# Editing a nanobody against Trichuris major sperm protein

The target was the major sperm protein of Trichuris.

Target sequence: MAKQMPADIKTEPLDKLYFNAPFKEKKNYKIAVTNTGAKPLAWCVKSTNVSRISFDPSAGVLDANETFMFTAVTEVFEPTPENLKQDQITIEWILAPDGEGRKFNREWMQRDVIVRRKHITVFYNP

Starting nanobody sequence: QVQLVESGGGLVQAEGSLRLSCLVSGDTSNVQSMGWYRQAPGKQREFVARINFRDKTNYADSVRGRFTISKDNSKKTLYLQMGSLQPEDTAVYYCRLRRVDIYWGQGTQVTVSS

The predicted pose of the binder on its target:
Amino acid sequence: MAKQMPADIKTEPLDKLYFNAPFKEKKNYKIAVTNTGAKPLAWCVKSTNVSRISFDPSAGVLDANETFMFTAVTEVFEPTPENLKQDQITIEWILAPDGEGRKFNREWMQRDVIVRRKHITVFYNP
Amino acid sequence: QVQLVESGGGLVQAEGSLRLSCLVSGDTSNVQSMGWYRQAPGKQREFVARINFRDKTNYADSVRGRFTISKDNSKKTLYLQMGSLQPEDTAVYYCRLRRVDIYWGQGTQVTVSS
Repeated sequence: MAKQMPADIKTEPLDKLYFNAPFKEKKNYKIAVTNTGAKPLAWCVKSTNVSRISFDPSAGVLDANETFMFTAVTEVFEPTPENLKQDQITIEWILAPDGEGRKFNREWMQRDVIVRRKHITVFYNP
Repeated sequence: QVQLVESGGGLVQAEGSLRLSCLVSGDTSNVQSMGWYRQAPGKQREFVARINFRDKTNYADSVRGRFTISKDNSKKTLYLQMGSLQPEDTAVYYCRLRRVDIYWGQGTQVTVSS
């Protein structure tokens, strides 16, 4: 078969991230991503709550065994019972294409390639 | 903007030692890793060693046990201690720094004679 499976990643935190009150100022949370494999990976990150949670940077390339730390940034919001329900952060990755440089290109994710996903659940502590 | 300046290269006999330095200037916020790559004539630039923001090191198999990467944050300097040098280690050695973007130095020549 022509498609090759990307190696696994590891994240810190593993699967849960807690956003603590007060929610009256922007807050930064660090997430580390490690490529456990021998081939470069191209990764990107998104959330279920795009107005509240953004990322800096939101994509990149990880060389073999490289760890990269990015920031999840929470916006100011008015908490209510309805808007404190869980959110999800999803990291997606593929094998980085050979010979196309080391700068992430969003078009790579749209090709006929195997995309792997890992989820981190976001909890809000009022 | 980041500038990287390598020094410490030169001519050395086989089995000899050299210490390379890379002075970092400019905006060093959010540095993810620093490392050394090398390029011999007619070959592609290849990874040599990396030290990341948690001080974890990685080495190419060809240099493991002979080279040691280290840094001195107070002097904004990255080092490569090279021991047991062989003619095959002859190359231009480049310092690399990664933030969101990747920055390269201009290189320093290392020549190992038999």

All structures and outcomes were computed, and none was measured in the laboratory.

## Step 1: Phe53→Ile

Phe53→Ile, in the binder's CDR2 loop, ranked lower than the starting design. The phenyl ring had rested against target Thr67 and Met69, whereas isoleucine only grazed Met69, suggesting that a smaller, branched side chain covered this patch poorly. Neighbouring binder Arg54 also lost its salt bridge to target Glu12. Polar contacts gained elsewhere did not compensate, and the start remained the running best.

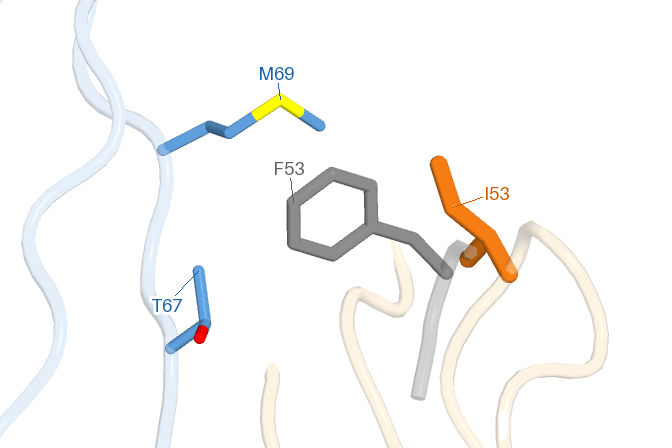
Phe53→Ile beside target Thr67 and Met69, with the old side chain in gray, the new one in orange and target residues in blue. In every panel, a dashed line is a polar contact in that particular model; a bond that most other predictions lack is treated as absent in the text.

## Step 2: Asn30→Phe + Arg54→Lys

Asn30→Phe + Arg54→Lys was predicted to weaken binding. In CDR1, Asn30 had only brushed target Lys30, and phenylalanine found no steady partner. In CDR2, lysine kept the positive charge but hardly reached target Glu12, with which arginine had formed a salt bridge. Its shorter reach may explain the drop, although the edits were not separated. Both were discarded.

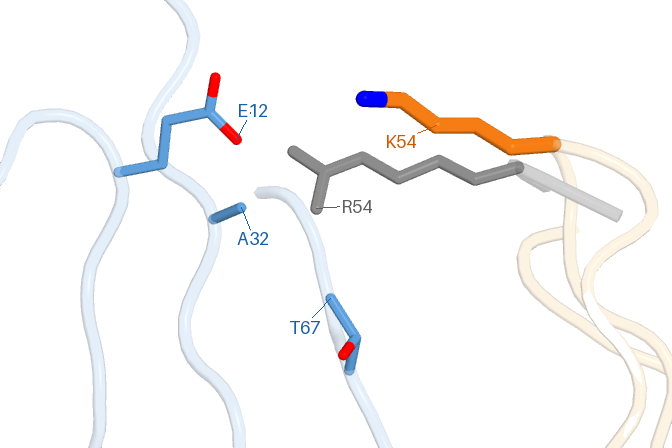
Arg54→Lys with target Glu12, Ala32 and Thr67.

## Step 3: Arg50→Lys + Arg98→Asn

Arg50→Lys + Arg98→Asn scored far below the running best and was dropped. Arg50, in CDR2, had hydrogen-bonded to the backbone of target Ala64. Arg98, in CDR3, had engaged the target through a hydrogen bond to the Val61 backbone, a salt bridge with Glu66 and packing against Phe68. The variant could not be placed reliably, so its contacts were unknown; losing either guanidinium group might have been responsible.

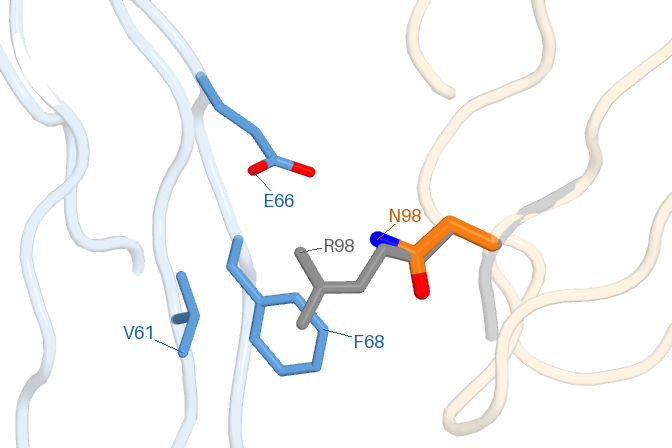
Arg98→Asn laid onto the earlier design's pose, with target Val61, Glu66 and Phe68.

## Step 4: Asn30→Asp + Val100→Gly

With Asn30→Asp + Val100→Gly, the modelled interface deteriorated. Aspartate lost the faint contact with target Lys30. In CDR3, Val100 had sat against target Pro57, while glycine merely skimmed target Phe68. Glycine removes a nonpolar side chain and loosens the backbone, both plausible costs, but the aspartate could also have contributed. Neither edit was kept.

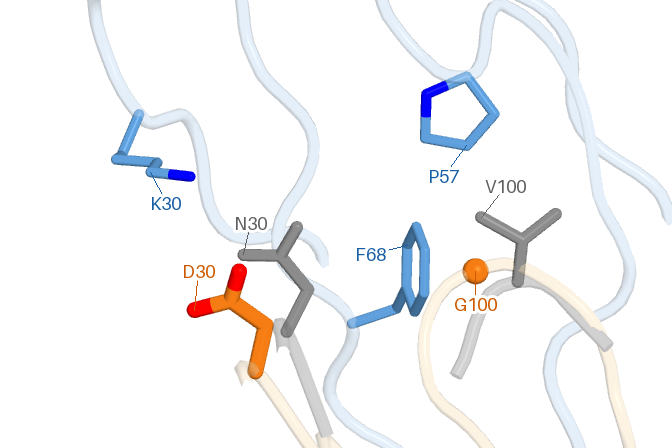
Asn30→Asp + Val100→Gly with target Lys30, Pro57 and Phe68.

## Step 5: Arg50→Ser

Arg50→Ser ranked far lower than the running best, which was still the starting design. No trustworthy binding arrangement emerged. Serine is uncharged and probably too short to reach the backbone of target Ala64 as arginine had. This single edit showed that position 50 mattered, though not whether that hydrogen bond accounted for the whole loss.

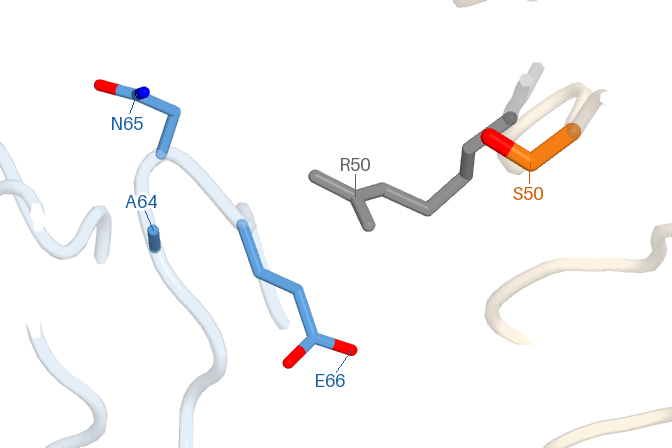
Arg50→Ser with target Ala64, Asn65 and Glu66.

## Step 6: Asn52→Gln + Arg98→Tyr

Asn52→Gln + Arg98→Tyr was predicted to strengthen binding and became the running best. In CDR2, Asn52 had scarcely reached target Thr67. Glutamine, one methylene longer, hydrogen-bonded to the backbone of target Asn65 and Thr67 and lay against Glu66 between them.

Binder Tyr98 gave up the salt bridge but kept the hydrogen bond to the target's Val61 backbone, packing against Val61, Glu66 and Phe68. Binder Ser33 and Arg50 gained polar contacts with target Glu66, as did binder Tyr37 with target Asp63. Glutamine's reach was an attractive explanation, but the gain belonged to the pair.

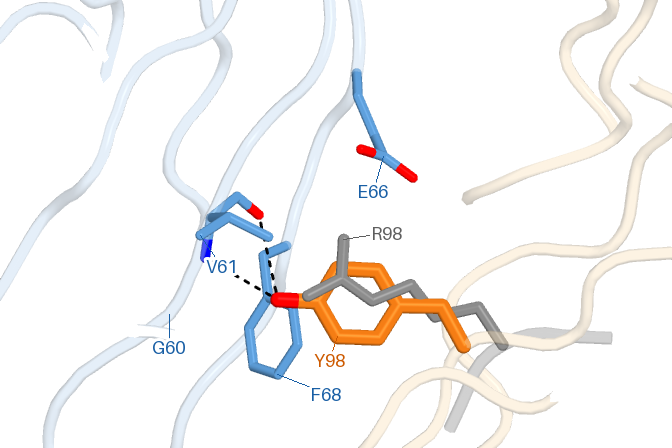
Arg98→Tyr with target Gly60, Val61, Glu66 and Phe68.

## Step 7: Gln32→Trp + Ile102→Gln

Gln32→Trp + Ile102→Gln was expected to hurt badly and was set aside. In CDR1, Gln32 had packed against target Phe68 and Met69 and hydrogen-bonded to the latter's backbone. In CDR3, binder Ile102 had leaned on the target's Arg102, which happens to share its number. Tryptophan's bulk or glutamine's polarity might have disturbed these contacts, but the predicted complex was too uncertain to tell.

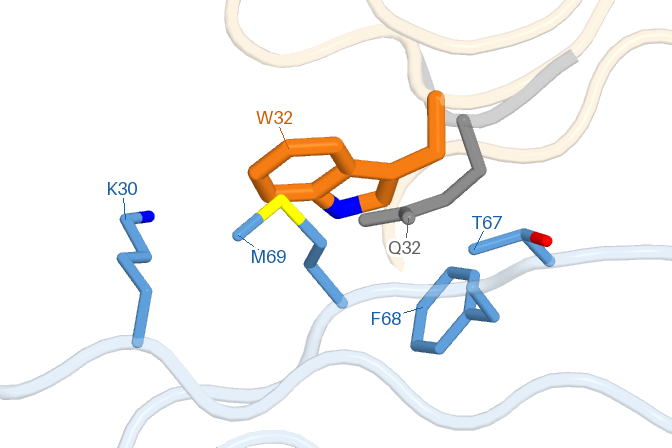
Gln32→Trp with target Lys30, Thr67, Phe68 and Met69.

## Step 8: Ile102→Tyr

Ile102→Tyr scored far below the running best and was rejected. Isoleucine had packed against target Arg102, but the tyrosine variant had no dependable placement, leaving no new contacts to explain the result. The larger ring may have been hard to accommodate in this particular CDR3, which already carried Tyr98.

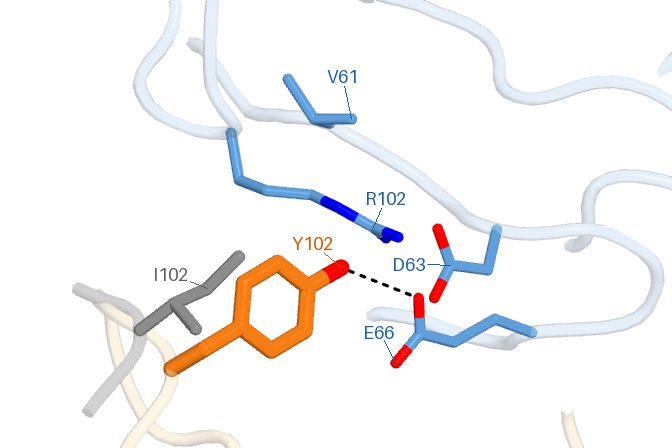
Binder Ile102→Tyr with target Val61, Asp63, Glu66 and Arg102.

## Step 9: Ser33→Phe + Arg50→Ser

Ser33→Phe + Arg50→Ser was predicted to weaken binding greatly, and neither edit was retained. Ser33, in CDR1, had hydrogen-bonded to target Glu66, while binder Arg50 had paired with that same glutamate and bonded to the target's Ala64 backbone. The new complex was too uncertain to interpret. Since Arg50→Ser had already been damaging alone, little could be concluded about phenylalanine.

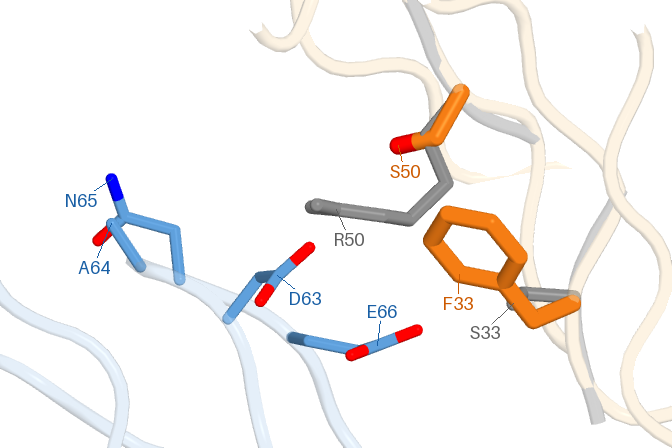
Ser33→Phe + Arg50→Ser laid onto the earlier design's pose, with target Asp63, Ala64, Asn65 and Glu66.

## Step 10: Tyr98→Arg + Ile102→Tyr

Tyr98→Arg + Ile102→Tyr ranked higher and became the running best. Restored Arg98 recovered its salt bridge with target Glu66, while binder Ser33 and Arg50 lost their polar links to it. Binder Tyr102 packed against target Arg102, as isoleucine had, and binder Gln52 added packing against target Thr67.

This design differed from the step 8 variant only at position 98. Tyr102 thus fared well alongside arginine and poorly alongside another tyrosine, suggesting that the two CDR3 positions were coupled.

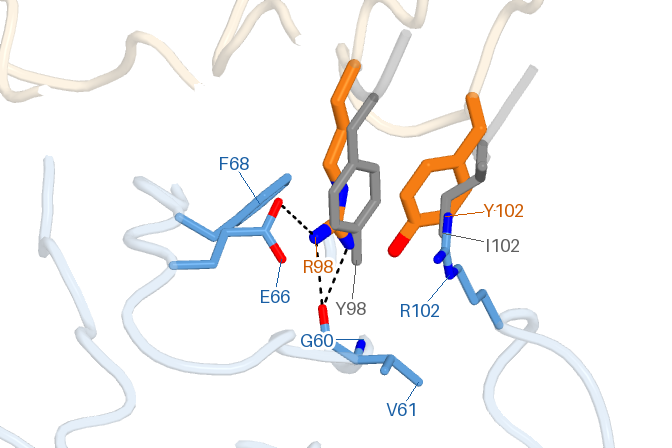
Tyr98→Arg + Ile102→Tyr with target Gly60, Val61, Glu66, Phe68 and Arg102.

## Step 11: Gln52→Asp + Arg99→Gly

After Gln52→Asp + Arg99→Gly, the modelled interface deteriorated sharply. Aspartate lost glutamine's hydrogen bonds to the backbone of target Asn65 and Thr67, retaining only a glancing contact with Thr67. It is shorter, lacks an amide donor and may have been repelled by target Glu66. Binder position 99 only brushed target Phe68 before and after, though glycine could have loosened CDR3. The running best stood.

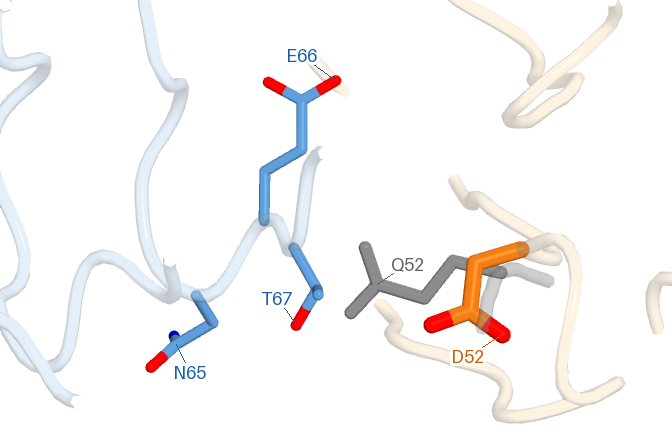
Gln52→Asp with target Asn65, Glu66 and Thr67.

## Step 12: Arg54→Phe + Tyr102→Ile

Arg54→Phe + Tyr102→Ile scored below the running best and was not kept. Uncharged phenylalanine lost the salt bridge to target Glu12 and made no lasting contact in exchange. Isoleucine still met target Arg102, as tyrosine had. The missing charge pair was the more visible change, but its cost could not be separated from that of removing the tyrosine ring.

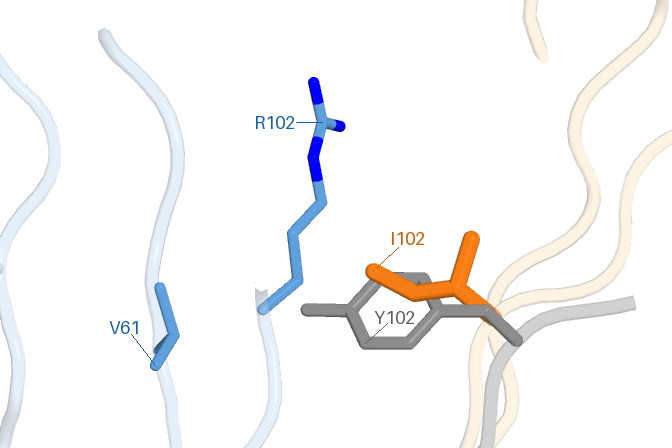
Binder Tyr102→Ile with target Val61 and Arg102.

## Step 13: Arg50→Asn

Arg50→Asn was expected to hurt, so arginine stayed. Asparagine reproduced neither the hydrogen bond to target Ala64 nor the packing against target Glu66. Binder Tyr102 picked up contacts with that glutamate, while binder Gln52 stopped packing against target Thr67. The penalty was milder than serine's in an earlier background, but both results suggested that this position benefited from arginine's reach.

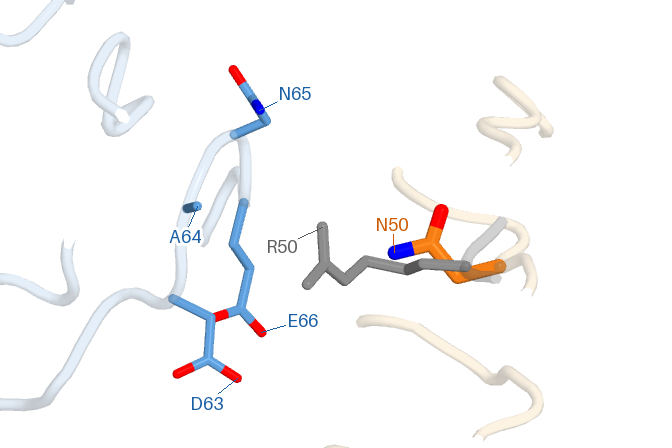
Arg50→Asn with target Asp63, Ala64, Asn65 and Glu66.

## Step 14: Gln32→Met + Arg98→Leu

Gln32→Met + Arg98→Leu ranked far lower and was discarded. Gln32 had hydrogen-bonded to the backbone of target Met69, and Arg98 to that of target Val61 while pairing with target Glu66. Nonpolar replacements could offer packing but hardly these polar bonds. That remained a chemical inference about the pair, because the variant yielded no reliable complex.

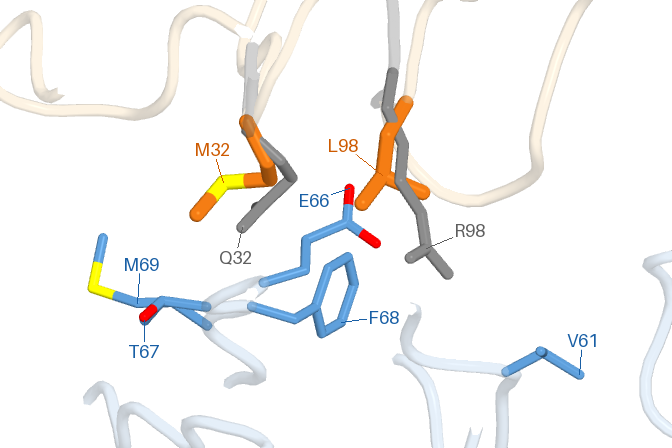
Gln32→Met + Arg98→Leu with target Val61, Glu66, Thr67, Phe68 and Met69.

## Step 15: Gln32→Lys + Arg96→Trp

Gln32→Lys + Arg96→Trp was predicted to weaken binding severely. Arg96, in CDR3, had formed salt bridges with target Asp63 and Glu66, which neutral tryptophan cannot make. Lysine introduced a charge where glutamine had lain against the target's nonpolar Phe68 and Met69. Either edit could have been costly, and the binder's placement was too doubtful to decide. Both were dropped.

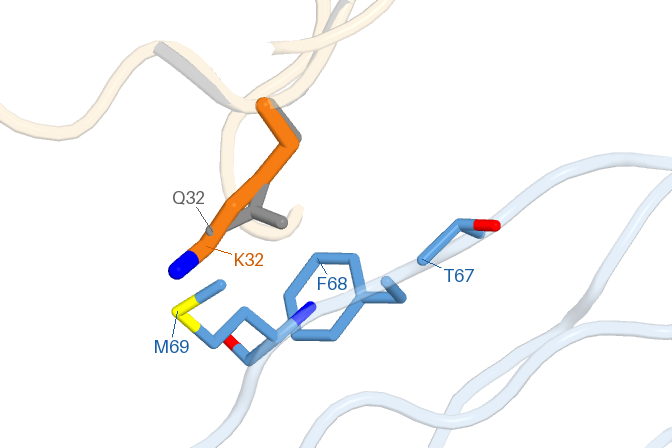
Gln32→Lys laid onto the earlier design's pose, with target Thr67, Phe68 and Met69.

## Step 16: Phe53→Asp + Tyr102→Arg

Phe53→Asp + Tyr102→Arg scored far below the running best and was rejected. Aspartate lost the ring's packing against target Thr67 and Met69. The new binder arginine, in place of tyrosine's packing against target Arg102, bonded to that residue's backbone, touched target Val61 and formed a salt bridge with target Asp63.

The binder also shifted, bringing its framework residues Tyr37 and Phe47 against the target, while its Gln52 lost the backbone hydrogen bonds. The new contacts apparently could not make up for CDR2's weakened hold.

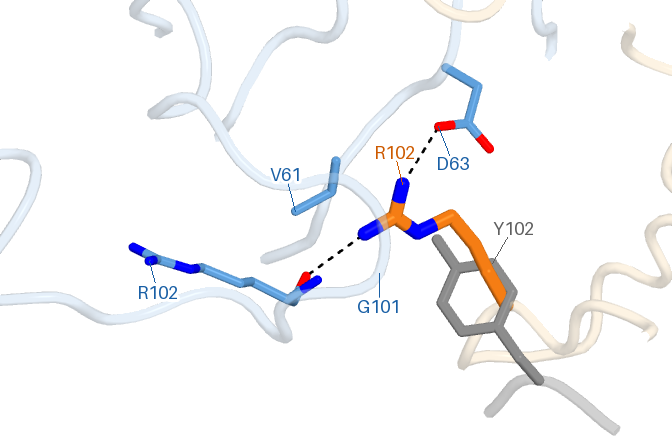
Binder Tyr102→Arg with target Val61, Asp63, Gly101 and Arg102.

## Step 17: Ser33→Asn

With Ser33→Asn, the modelled interface improved, and the edit joined the running best. Serine had been only marginally in contact with target Glu66, whereas asparagine hydrogen-bonded to it. The gain could be assigned to this lone edit, probably because the longer side chain brought a hydrogen-bond donor within easier reach of the carboxylate.

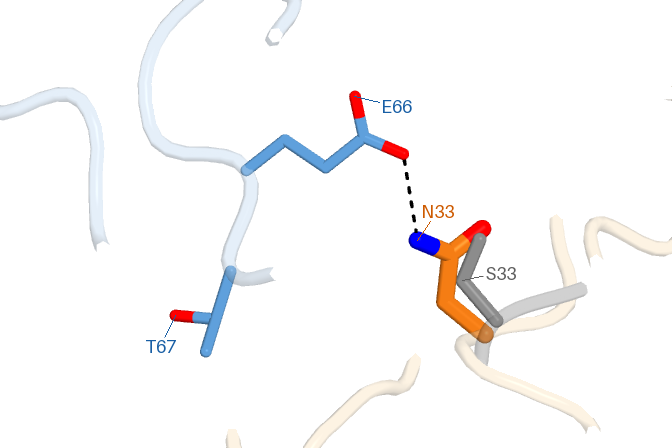
Ser33→Asn with target Glu66 and Thr67.

## Step 18: Met34→Leu + Gln52→Leu

Met34→Leu + Gln52→Leu ranked far lower and was not kept. Position 34, in CDR1, had no steady target contact in either form. Binder Leu52 still lay against target Glu66 but could not make glutamine's hydrogen bonds, and binder Arg50 and Phe53 lost packing against target Glu66 and Thr67, respectively. As in step 11, the missing amide was a likely cause, although an internal effect of Leu34 remained possible.

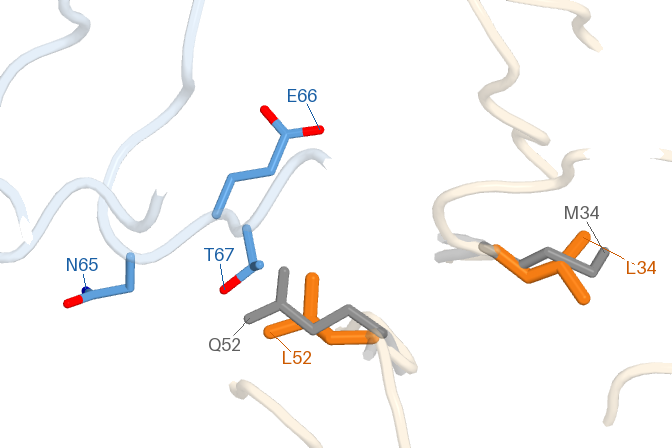
Met34→Leu + Gln52→Leu with target Asn65, Glu66 and Thr67.

## The final design

The best design overall came from step 17 and carried Ser33→Asn + Asn52→Gln + Ile102→Tyr. It ranked far higher than the start, and its interface was predicted with confidence.

Final sequence: QVQLVESGGGLVQAEGSLRLSCLVSGDTSNVQNMGWYRQAPGKQREFVARIQFRDKTNYADSVRGRFTISKDNSKKTLYLQMGSLQPEDTAVYYCRLRRVDYYWGQGTQVTVSS

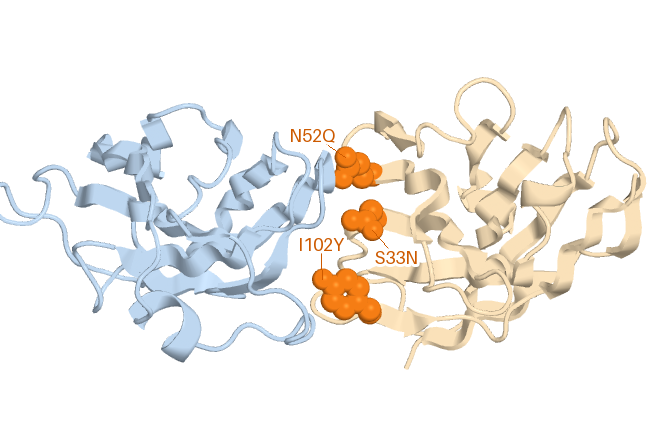
The whole final complex, with the target in pale blue, the binder in pale orange and side chains that differ from the start as orange spheres.

## What this target wants from a binder

The predictions favored polar side chains reaching the target stretch from Val61 to Met69, especially its backbone and acidic residues. On the binder, Gln32, Arg50, Gln52 and Arg98 supplied hydrogen bonds to that backbone. Binder Arg96 and Arg98 supplied salt bridges to target Glu66, with Arg96 also reaching target Asp63, and binder Asn33 added a hydrogen bond to the glutamate.

Around this centre, the favored binder had an aromatic Phe53 against target Thr67 and Met69, a long, positive Arg54 at target Glu12, and a nonpolar Val100 on target Pro57. Its Tyr102, against target Arg102, was favored together with Arg98.

The predictions argued most directly against shortening binder Arg50, trading Phe53 for isoleucine, or combining tyrosines at 98 and 102. With less certainty, because the edits came in pairs, they also discouraged replacing the binder's glutamines at 32 and 52, removing its arginines at 54 and 96, putting asparagine or leucine at 98, or introducing glycine at 99 or 100.